# Antibody Fv design against a DUF433 domain-containing protein

The target is a DUF433 domain-containing protein from Alphaproteobacteria, possibly a single domain of it.

Target sequence (residues cited without a prefix): MLLLKRIVATPGVLGGKPRVDGTRVGVSHILAALAAGDTADEIVEALPWLSHDDIKAALLYGAYSAERPPVQAAE

Starting Fv (heavy chain H: and light chain L:, each numbered sequentially): VH: QVQLVQSGAEVKKTGSSVKVSCKASGYTYPNFVMHWVRQAPGQALEWMGHFIKKDGSAKYNDKFKGRVTLTVDRSMSTAYMELSSLRSEDTAMYYCKTEDDDNDYWGQGTMVTVSS VL: DIVMTQSPDSLAVSLGERATINCKSSQSLENKNLGLIFLTWYQQKPGQPPKLLIYWASNRASGVPDRFSGSGSGTDFTLTISSLQAEDVAVYYCQNDKSDTVTFGQGTKVEIK

The two are predicted to dock like this:
């Protein structure tokens, strides 16, 4: 899906965590705000360079990641 | 690889206008936010406003409201800051700045000198 | 507007010693739902544009040496240079970008003692 191409991970940027391409906003930041009850509009108001497609991309990334086994804690 | 190149220094009379350009290269279109920041000689940084590509909107520091106009050309590669009704207090270095993933990119600065 | 106040206005530190710069905001820079702190640190050397050091209060920008670190939350923030080098002589600014109007601190000049 083309929305997933909006999400990148780069060593050294946010500790290598997934983020919206071209920004320093992590997928985890967006998902945490949604879980706390923020709407997409409220997130974009706080981070006005984001689009609603960026919010959908973060959600889709989360859904994709939920299909994977968790990483072992011994790491 | 983001670069911001600004137009050359300007000498202006009070009451006139100045338009500073800032050409960006190495950007992706969807995430373009261009800030304008000025610095009078020996003084702190002062935010003038920003332009957001997402909706084509600009937001301004109320200090400058009515005198500052921020625009971007149709290709979204060149941003402009126009300051009208110039005063001697507007003598400053004017910077364009944008944000990328883990860095900020600043233009080299445009010195605008306002004299009567 | 959120007022940003730095301390001290200037500071002299011996080479290899720790430099500590404080920044206070008149309102919290945290958005707890996003888990973000809207505080940025810049370095500016004479005749140069500012250079990003730290974003989201504690994240080092690309190419910034490990001796630079940012900390703090709420309204109180600190930039630390663990072992001052000659090339660190500059003016340092904190910046708020949580409010509708972006605001900067007045700057802190760091010099070699």
């Amino acid at each position: 899906m083309l929305l997933l191409k909006r999400i990148v991970a780069t060593p050294g940027v946010l500790g290598g965590k997934p983020r919206v391409d071209g920004t320093r906003v992590g997928v985890s930041h967006i998902l945490a705000a949604l879980a706390a009850g923020d709407t997409a509009d409220e997130i974009v108001e706080a981070l006005p360079w984001l689009s609603h497609d960026d919010i959908k991309a973060a959600l889709l990334y989360g859904a994709y990641s939920a299909e994977r086994p968790p990483v072992q804690a011994a790491e | 690889q983001v670069q911001l190149v600004q137009s050359g220094a300007e000498v202006k009379k009070t009451g006139s206008s100045v338009k500073v350009s800032c050409k960006a290269s190495g950007y992706t279109y969807p995430n373009f936010v261009m800030h304008w920041v000025r610095q009078a000689p020996g003084q702190a940084l002062e935010w003038m406003g920003h332009f957001i590509k997402k909706d084509g909107s600009a937001k301004y520091n109320d200090k400058f409201k009515g005198r500052v106009t921020l625009t971007v050309d149709r290709s979204m590669s060149t941003a402009y800051m126009e300051l009208s009704s110039l005063r001697s207090e507007d003598t400053a270095m004017y910077y364009c700045k944008t944000e990328d993933d883990d860095n900020d990119y600043w233009g080299q600065g445009t010195m605008v000198t306002v004299s009567s | 507007d959120i007022v940003m106040t730095q301390s001290p206005d200037s500071l002299a530190v011996s080479l290899g010693e720790r430099a500590t710069i404080n920044c206070k905001s008149s309102q919290s820079l945290e958005n707890k739902n996003l888990g973000l702190i809207f505080l940025t640190w810049y370095q500016q050397k004479p005749g140069q544009p500012p250079k990003l050091l730290i974003y989201w209060a504690s994240n080092r920008a690309s190419g910034v040496p490990d001796r630079f670190s940012g900390s703090g939350s709420g309204t109180d923030f600190t930039l630390t240079i663990s072992s001052l080098q000659a090339e660190d002589v500059a003016v340092y600014y904190c910046q708020n970008d949580k409010s509708d109007t972006v605001t900067f601190g007045q700057g802190t000049k760091v010099e070699i003692k």

All structures and binding outcomes described here are computed predictions, and none has been measured.

## Trial 1: L:G35R

L:G35R, in CDR-L1, is predicted to be advantageous relative to the starting design. L:Gly35 only grazes His29, whereas the arginine packs against Ala32 in a target helix. It forms no salt bridge, so any benefit probably comes from a long side chain covering surface that glycine cannot reach. Elsewhere, H:Asp101 now lies near the like-charged Asp21. This design becomes the incumbent.

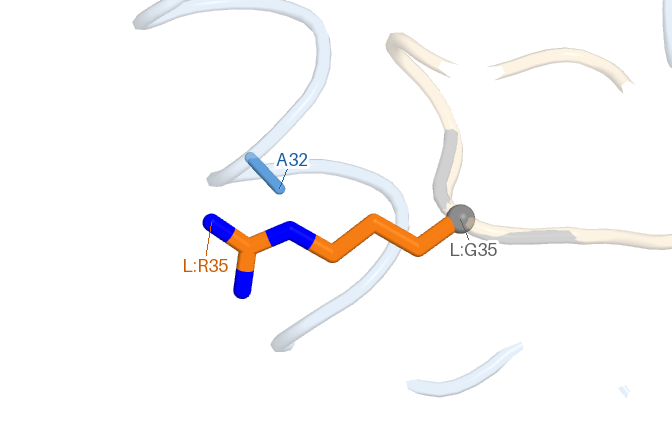
L:G35R beside Ala32, with the old side chain in gray, the new one in orange and target residues in blue. Each close-up shows one of several predicted models, with close polar atoms joined by dashes; the text counts only contacts that most of the models share.

## Trial 2: L:K98Y

The CDR-L3 mutation L:K98Y is predicted to be damaging. Neither the lysine nor the tyrosine makes lasting contact with the target, and the only addition is L:Trp56 packing on His29. The contacts do not explain the loss, and the incumbent keeps L:Lys98.

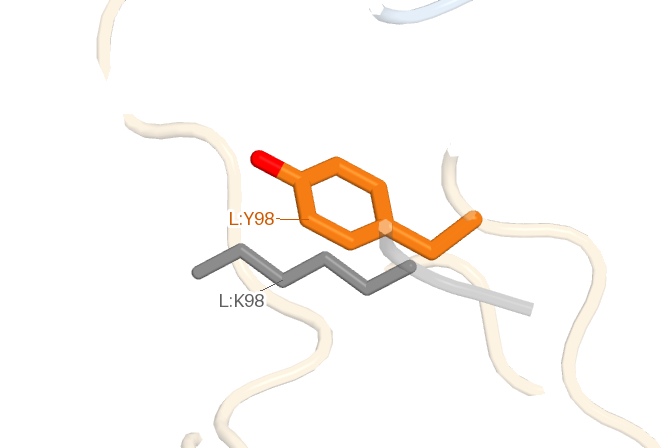
L:K98Y, with no target residue near enough to be drawn.

## Trial 3: H:N31S and H:D104E

Together, H:N31S in CDR-H1 and H:D104E in CDR-H3 are predicted to be damaging. H:Asn31 rests against Trp49, while the smaller serine has no stable contact. H:Asp104 forms a salt bridge with Arg24, but glutamate, with the same charge and an extra methylene, only brushes it. H:Asp100 also loses its backbone hydrogen bond to Arg24, and H:Asp101 its packing on Gly22.

A looser hold on Arg24 is a plausible cause, although this trial cannot separate the two mutations. Neither is kept.

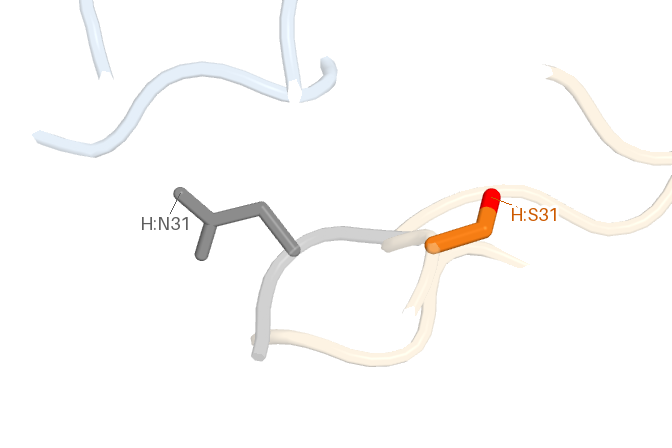
H:N31S, with the old binder laid onto the new pose and no target residue close enough to draw.

## Trial 4: H:D101W

H:D101W, in CDR-H3, is predicted to be severely damaging. The aspartate forms a salt bridge with Arg19 and packs on Arg19, Gly22 and Thr23. Tryptophan retains that packing, reaches Val13, makes a backbone hydrogen bond to Arg24 and removes the like-charge pairing with Asp21, but it gives up the salt bridge.

A small carboxylate facing Arg19 appears to be worth much more than added hydrophobic bulk against this polar loop. The incumbent stands.

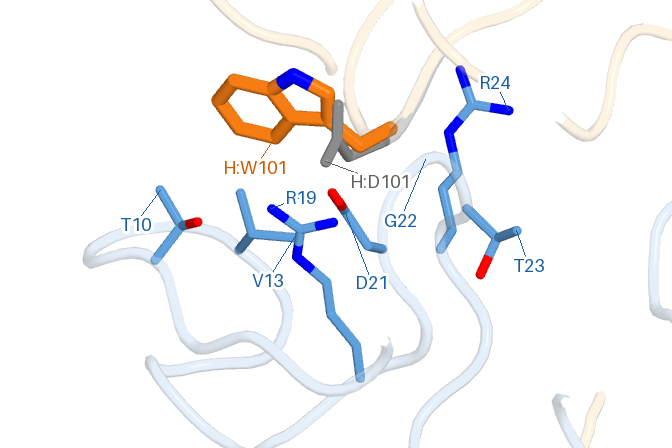
H:D101W among Val13, Arg19, Asp21, Gly22, Thr23 and Arg24.

## Trial 5: H:K54H

In CDR-H2, H:K54H is predicted to be tolerated, with no clear change. Like the lysine, histidine hydrogen-bonds to the backbone of Pro48 and Leu50 and packs on Leu50 and Ser51, and it also touches Trp49. Elsewhere, H:Asn31 and H:Glu99 gain hydrogen bonds to Trp49, and H:Lys59 a salt bridge with Glu45, without net benefit.

Either side chain can donate to backbone carbonyls, which may be what this site needs. The incumbent retains lysine.

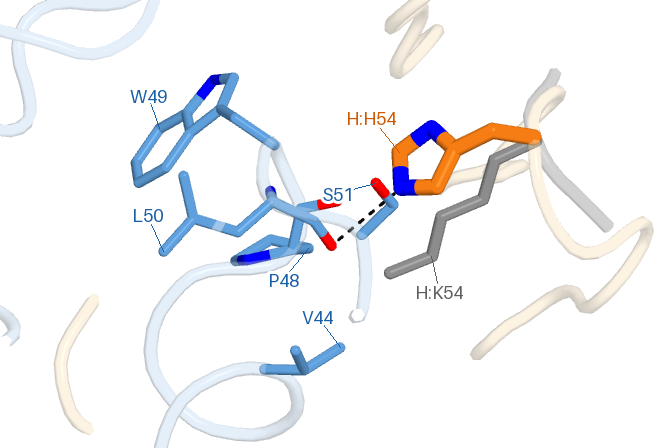
H:K54H next to Pro48, Trp49, Leu50 and Ser51.

## Trial 6: H:P30E and H:I52L

The pairing of H:P30E in CDR-H1 with H:I52L in CDR-H2 is predicted to be advantageous. H:Pro30 has no consistent target contact, whereas glutamate forms a salt bridge with Arg6. H:Ile52 packs on Pro48, and leucine, which branches farther from the backbone, covers Trp49 as well. H:Asn31 gains a hydrogen bond to the Trp49 backbone.

Both changes make chemical sense, with an acid facing a base and an aliphatic group lying against rings, but neither can be credited alone. Both enter the incumbent.

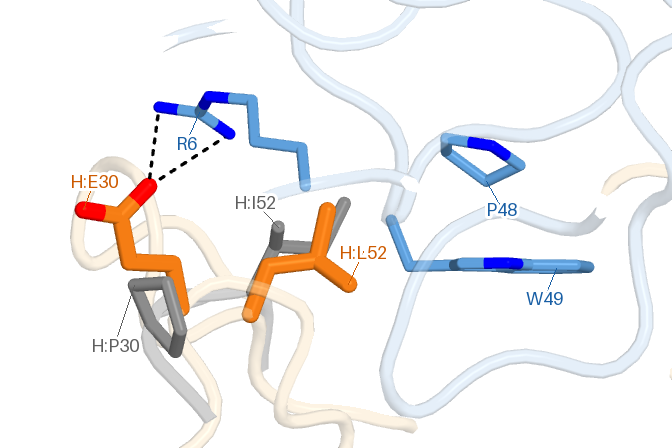
H:P30E and H:I52L with Arg6, Pro48 and Trp49.

## Trial 7: H:D100K

Reversing a CDR-H3 charge with H:D100K is predicted to be advantageous. H:Asp100 makes a backbone hydrogen bond to Arg24, while the lysine only skims Gly22 and Arg24. Its neighbor H:Asp101 leaves Thr23 and gains hydrogen bonds to the Gly22 backbone, including one from its own main chain.

The benefit therefore seems indirect: easing the crowding of negative charge in this very acidic loop may let H:Asp101 settle more closely against the target. The mutation is carried forward.

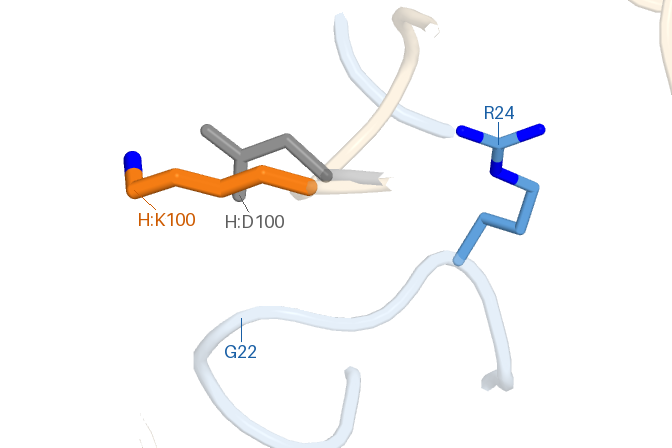
H:D100K near Gly22 and Arg24.

## Trial 8: H:N31L

H:N31L, in CDR-H1, is predicted to be tolerated, performing about as well as the incumbent. The asparagine now packs on Thr23 and hydrogen-bonds to Asp54. Leucine cannot make that bond and finds no steady partner. H:Phe32 takes over from H:Tyr29 against Gly22, while the H:Glu30 salt bridge and the packing of H:Val33 on Trp49 disappear.

That so much changes at so little cost suggests that CDR-H1 is an adaptable part of the interface. Asparagine stays.

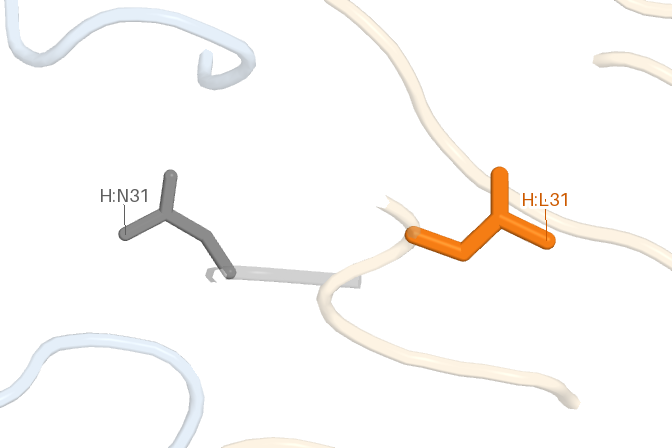
H:N31L, with the old binder superimposed on the new pose and no target residue within drawing range.

## Trial 9: H:V33A

Trimming a CDR-H1 side chain with H:V33A is predicted to be tolerated, with essentially no effect. Valine packs on Trp49, and the shorter alanine does not maintain the contact. H:Leu52 also slips off Trp49, H:Asn31 leaves Thr23, and H:Glu30 again loses Arg6.

These contacts seem dispensable, perhaps because Trp49 still has L:Trp56 against it. The incumbent is unchanged.

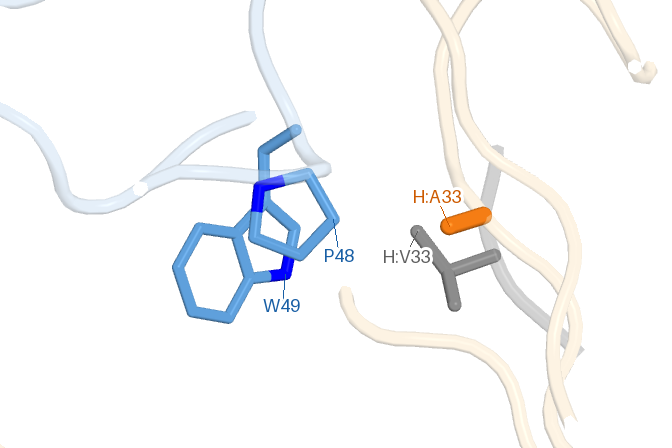
H:V33A beside Pro48 and Trp49.

## Trial 10: H:E30Y and L:L36W

Combining H:E30Y in CDR-H1 with L:L36W in CDR-L1 is predicted to be damaging. Tyrosine replaces the salt bridge to Arg6 with packing. Tryptophan keeps the leucine's contacts with His29 and Leu47 and spreads onto Arg24, Val25 and Trp49. H:Asp101 shifts away from Asp21 and loses a hydrogen bond to the Gly22 backbone.

Since the Arg6 bridge vanishes harmlessly in trials 8 and 9, the indole may be crowding the center of the site, but neither mutation is tested alone. Both are discarded.

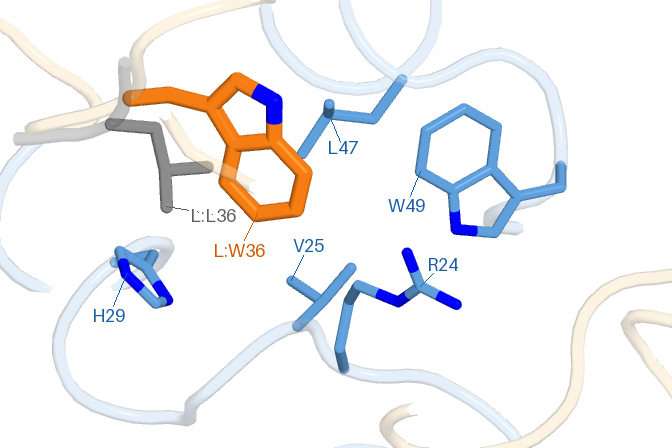
L:L36W amid Arg24, Val25, His29, Leu47 and Trp49.

## Trial 11: H:Y29S

H:Y29S, in CDR-H1, is predicted to be tolerated, with little difference either way. The tyrosine ring lies on Asp21 and Gly22, while serine makes only glancing contact with Asp21. H:Glu30 comes near the like-charged Asp54, and H:Leu52 leaves Trp49. The ring apparently contributes little, though the incumbent keeps it.

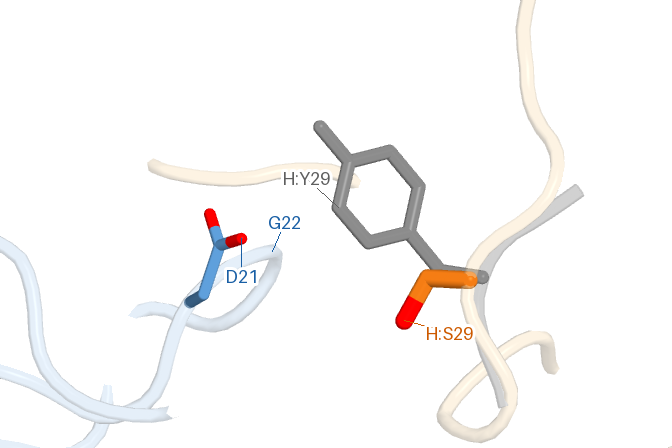
H:Y29S near Asp21 and Gly22.

## Trial 12: L:Y55I

The framework mutation L:Y55I is predicted to be tolerated and roughly neutral. Isoleucine packs on Arg24 as tyrosine does, and H:Glu99 also comes to rest against that arginine. Nonpolar contact seems sufficient here, without a ring or hydroxyl. The mutation is not adopted.

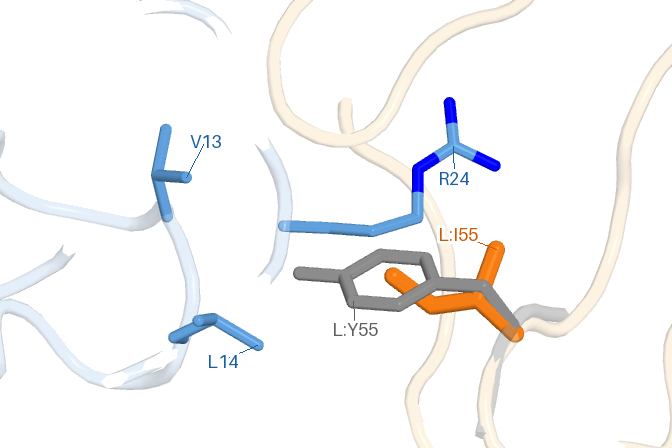
L:Y55I with Val13, Leu14 and Arg24.

## Trial 13: H:K54W and H:D102I

H:K54W in CDR-H2, made together with H:D102I in CDR-H3, is predicted to be damaging. Tryptophan keeps the lysine's hydrogen bond to the Leu50 backbone and packs on Ser51, but loses the bond to Pro48. H:Asp102 packs on Val13, whereas isoleucine only brushes Gly12, Val13 and Arg24. H:Glu99 picks up Trp49 as H:Leu52 loses it, and H:Asp101 again gives up a hydrogen bond to Gly22.

Either hydrophobic replacement could be responsible, by weakening the hold on Pro48 or by unsettling CDR-H3. The incumbent stands.

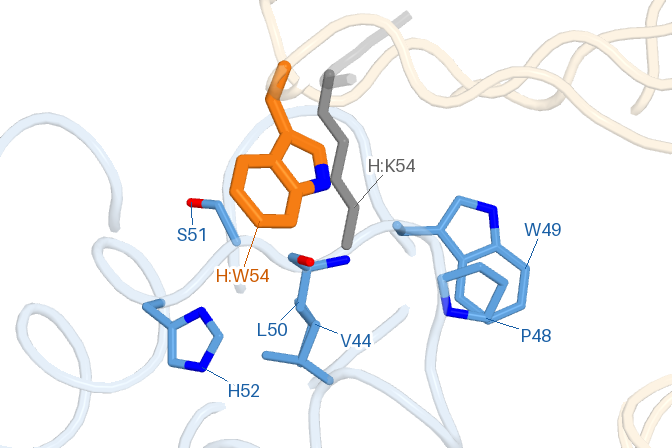
H:K54W beside Pro48, Trp49, Leu50 and Ser51.

## Trial 14: L:N33H and L:N59I

L:N33H in CDR-L1 and L:N59I in CDR-L2 are jointly predicted to be tolerated, leaving the result about level. Histidine reproduces the asparagine's main-chain hydrogen bond with Ala33, its packing on Ala33, Ala36 and Asp38, and its hydrogen bond to Asp38. At L:59, both residues are only just in reach of Leu14. The preserved contacts probably account for the outcome, and neither mutation is retained.

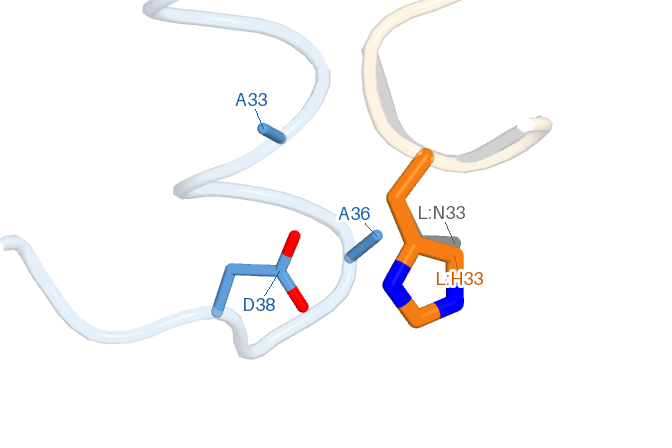
L:N33H against Ala33, Ala36 and Asp38.

## Trial 15: H:N31S

On its own, the CDR-H1 mutation H:N31S is predicted to be tolerated, with no appreciable shift. The asparagine's packing on Thr23 and hydrogen bond to Asp54 give way to faint contacts with Asp21, Thr23 and Trp49, and H:Leu52 comes off Trp49.

This points toward H:D104E as the liability in trial 3, although the background has changed since then. The incumbent keeps asparagine.

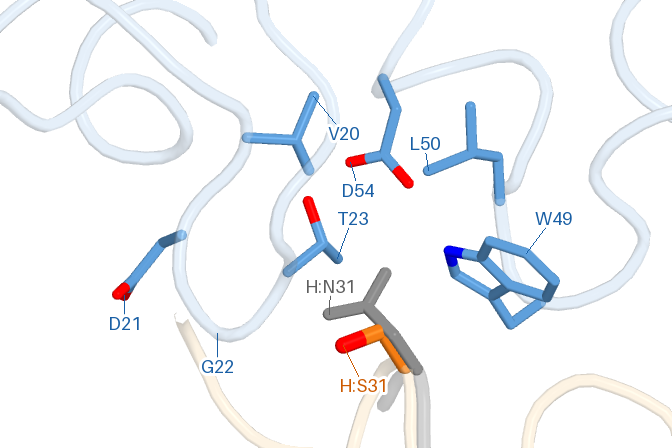
H:N31S near Asp21, Thr23, Trp49 and Asp54.

## Trial 16: L:Y55F

Removing a framework hydroxyl with L:Y55F is predicted to be tolerated, with no real gain or loss. Phenylalanine preserves the packing on Arg24 and adds Leu14. As with isoleucine, nonpolar contact with the arginine appears to be enough. Tyrosine remains.

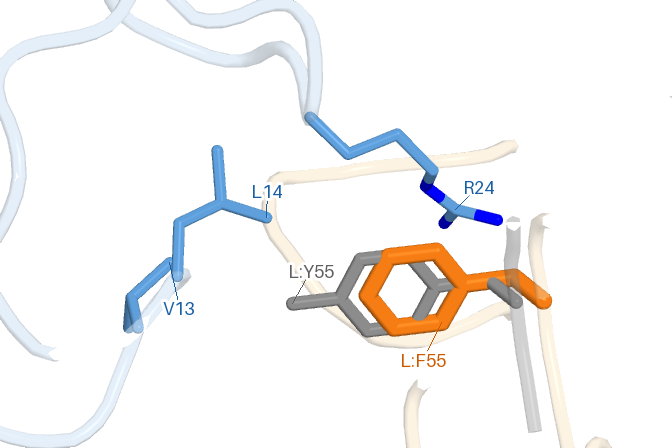
L:Y55F alongside Val13, Leu14 and Arg24.

## Final design

The best design carries H:P30E, H:I52L, H:D100K and L:G35R. It is predicted to be far better than the start, and its interface is modelled with confidence.

Final sequence: VH: QVQLVQSGAEVKKTGSSVKVSCKASGYTYENFVMHWVRQAPGQALEWMGHFLKKDGSAKYNDKFKGRVTLTVDRSMSTAYMELSSLRSEDTAMYYCKTEKDDNDYWGQGTMVTVSS VL: DIVMTQSPDSLAVSLGERATINCKSSQSLENKNLRLIFLTWYQQKPGQPPKLLIYWASNRASGVPDRFSGSGSGTDFTLTISSLQAEDVAVYYCQNDKSDTVTFGQGTKVEIK

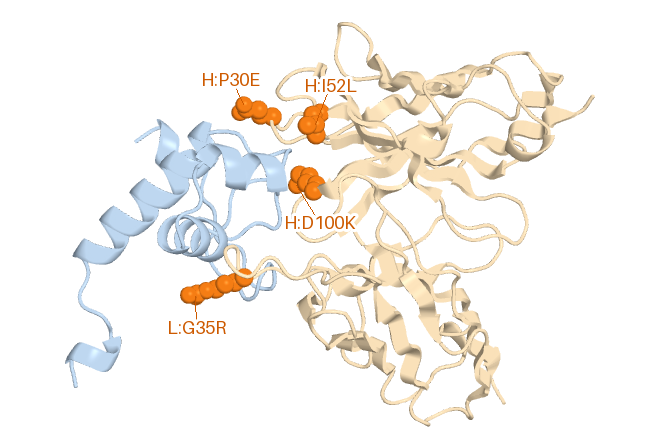
The final complex, with the target in pale blue, the binder in pale orange and side chains that differ from the start as orange spheres.

## What the predictions favor against this target

The predictions favor short acidic side chains in CDR-H3, facing the loop from Arg19 to Arg24. The clearest case is H:Asp101, which pairs with Arg19 and bonds to the Gly22 backbone. H:Asp104 pairs with Arg24 and probably needs its short reach. Not every position in the loop should be acidic, since lysine is preferred to aspartate at H:100. Arg24 is also held by backbone hydrogen bonds with H:Asn103 and L:Trp56, both untested, and by L:55, where tyrosine, phenylalanine and isoleucine all serve.

Around Leu47 to Leu50, the favored design offers nonpolar packing from L:Leu34, L:Leu36, L:Phe38, L:Trp56 and H:Leu52, plus a lysine or histidine donor at H:54 for the exposed backbone. On the helical side, it places arginine at L:35 against Ala32 and asparagine at L:33 against Asp38, where histidine also appears to fit. H:Glu30 facing Arg6 helps as a pair with H:Leu52, though its salt bridge is not essential. H:29, H:31 and H:33 accept smaller residues.

The main thing to avoid is trading the H:Asp101 charge for bulk. Tyrosine at L:98 is also disfavored, for unclear reasons. H:D104E, H:E30Y, L:L36W, H:K54W and H:D102I warrant caution, though each is predicted to be damaging only as part of a pair. Touching more of the target does not by itself improve predicted binding.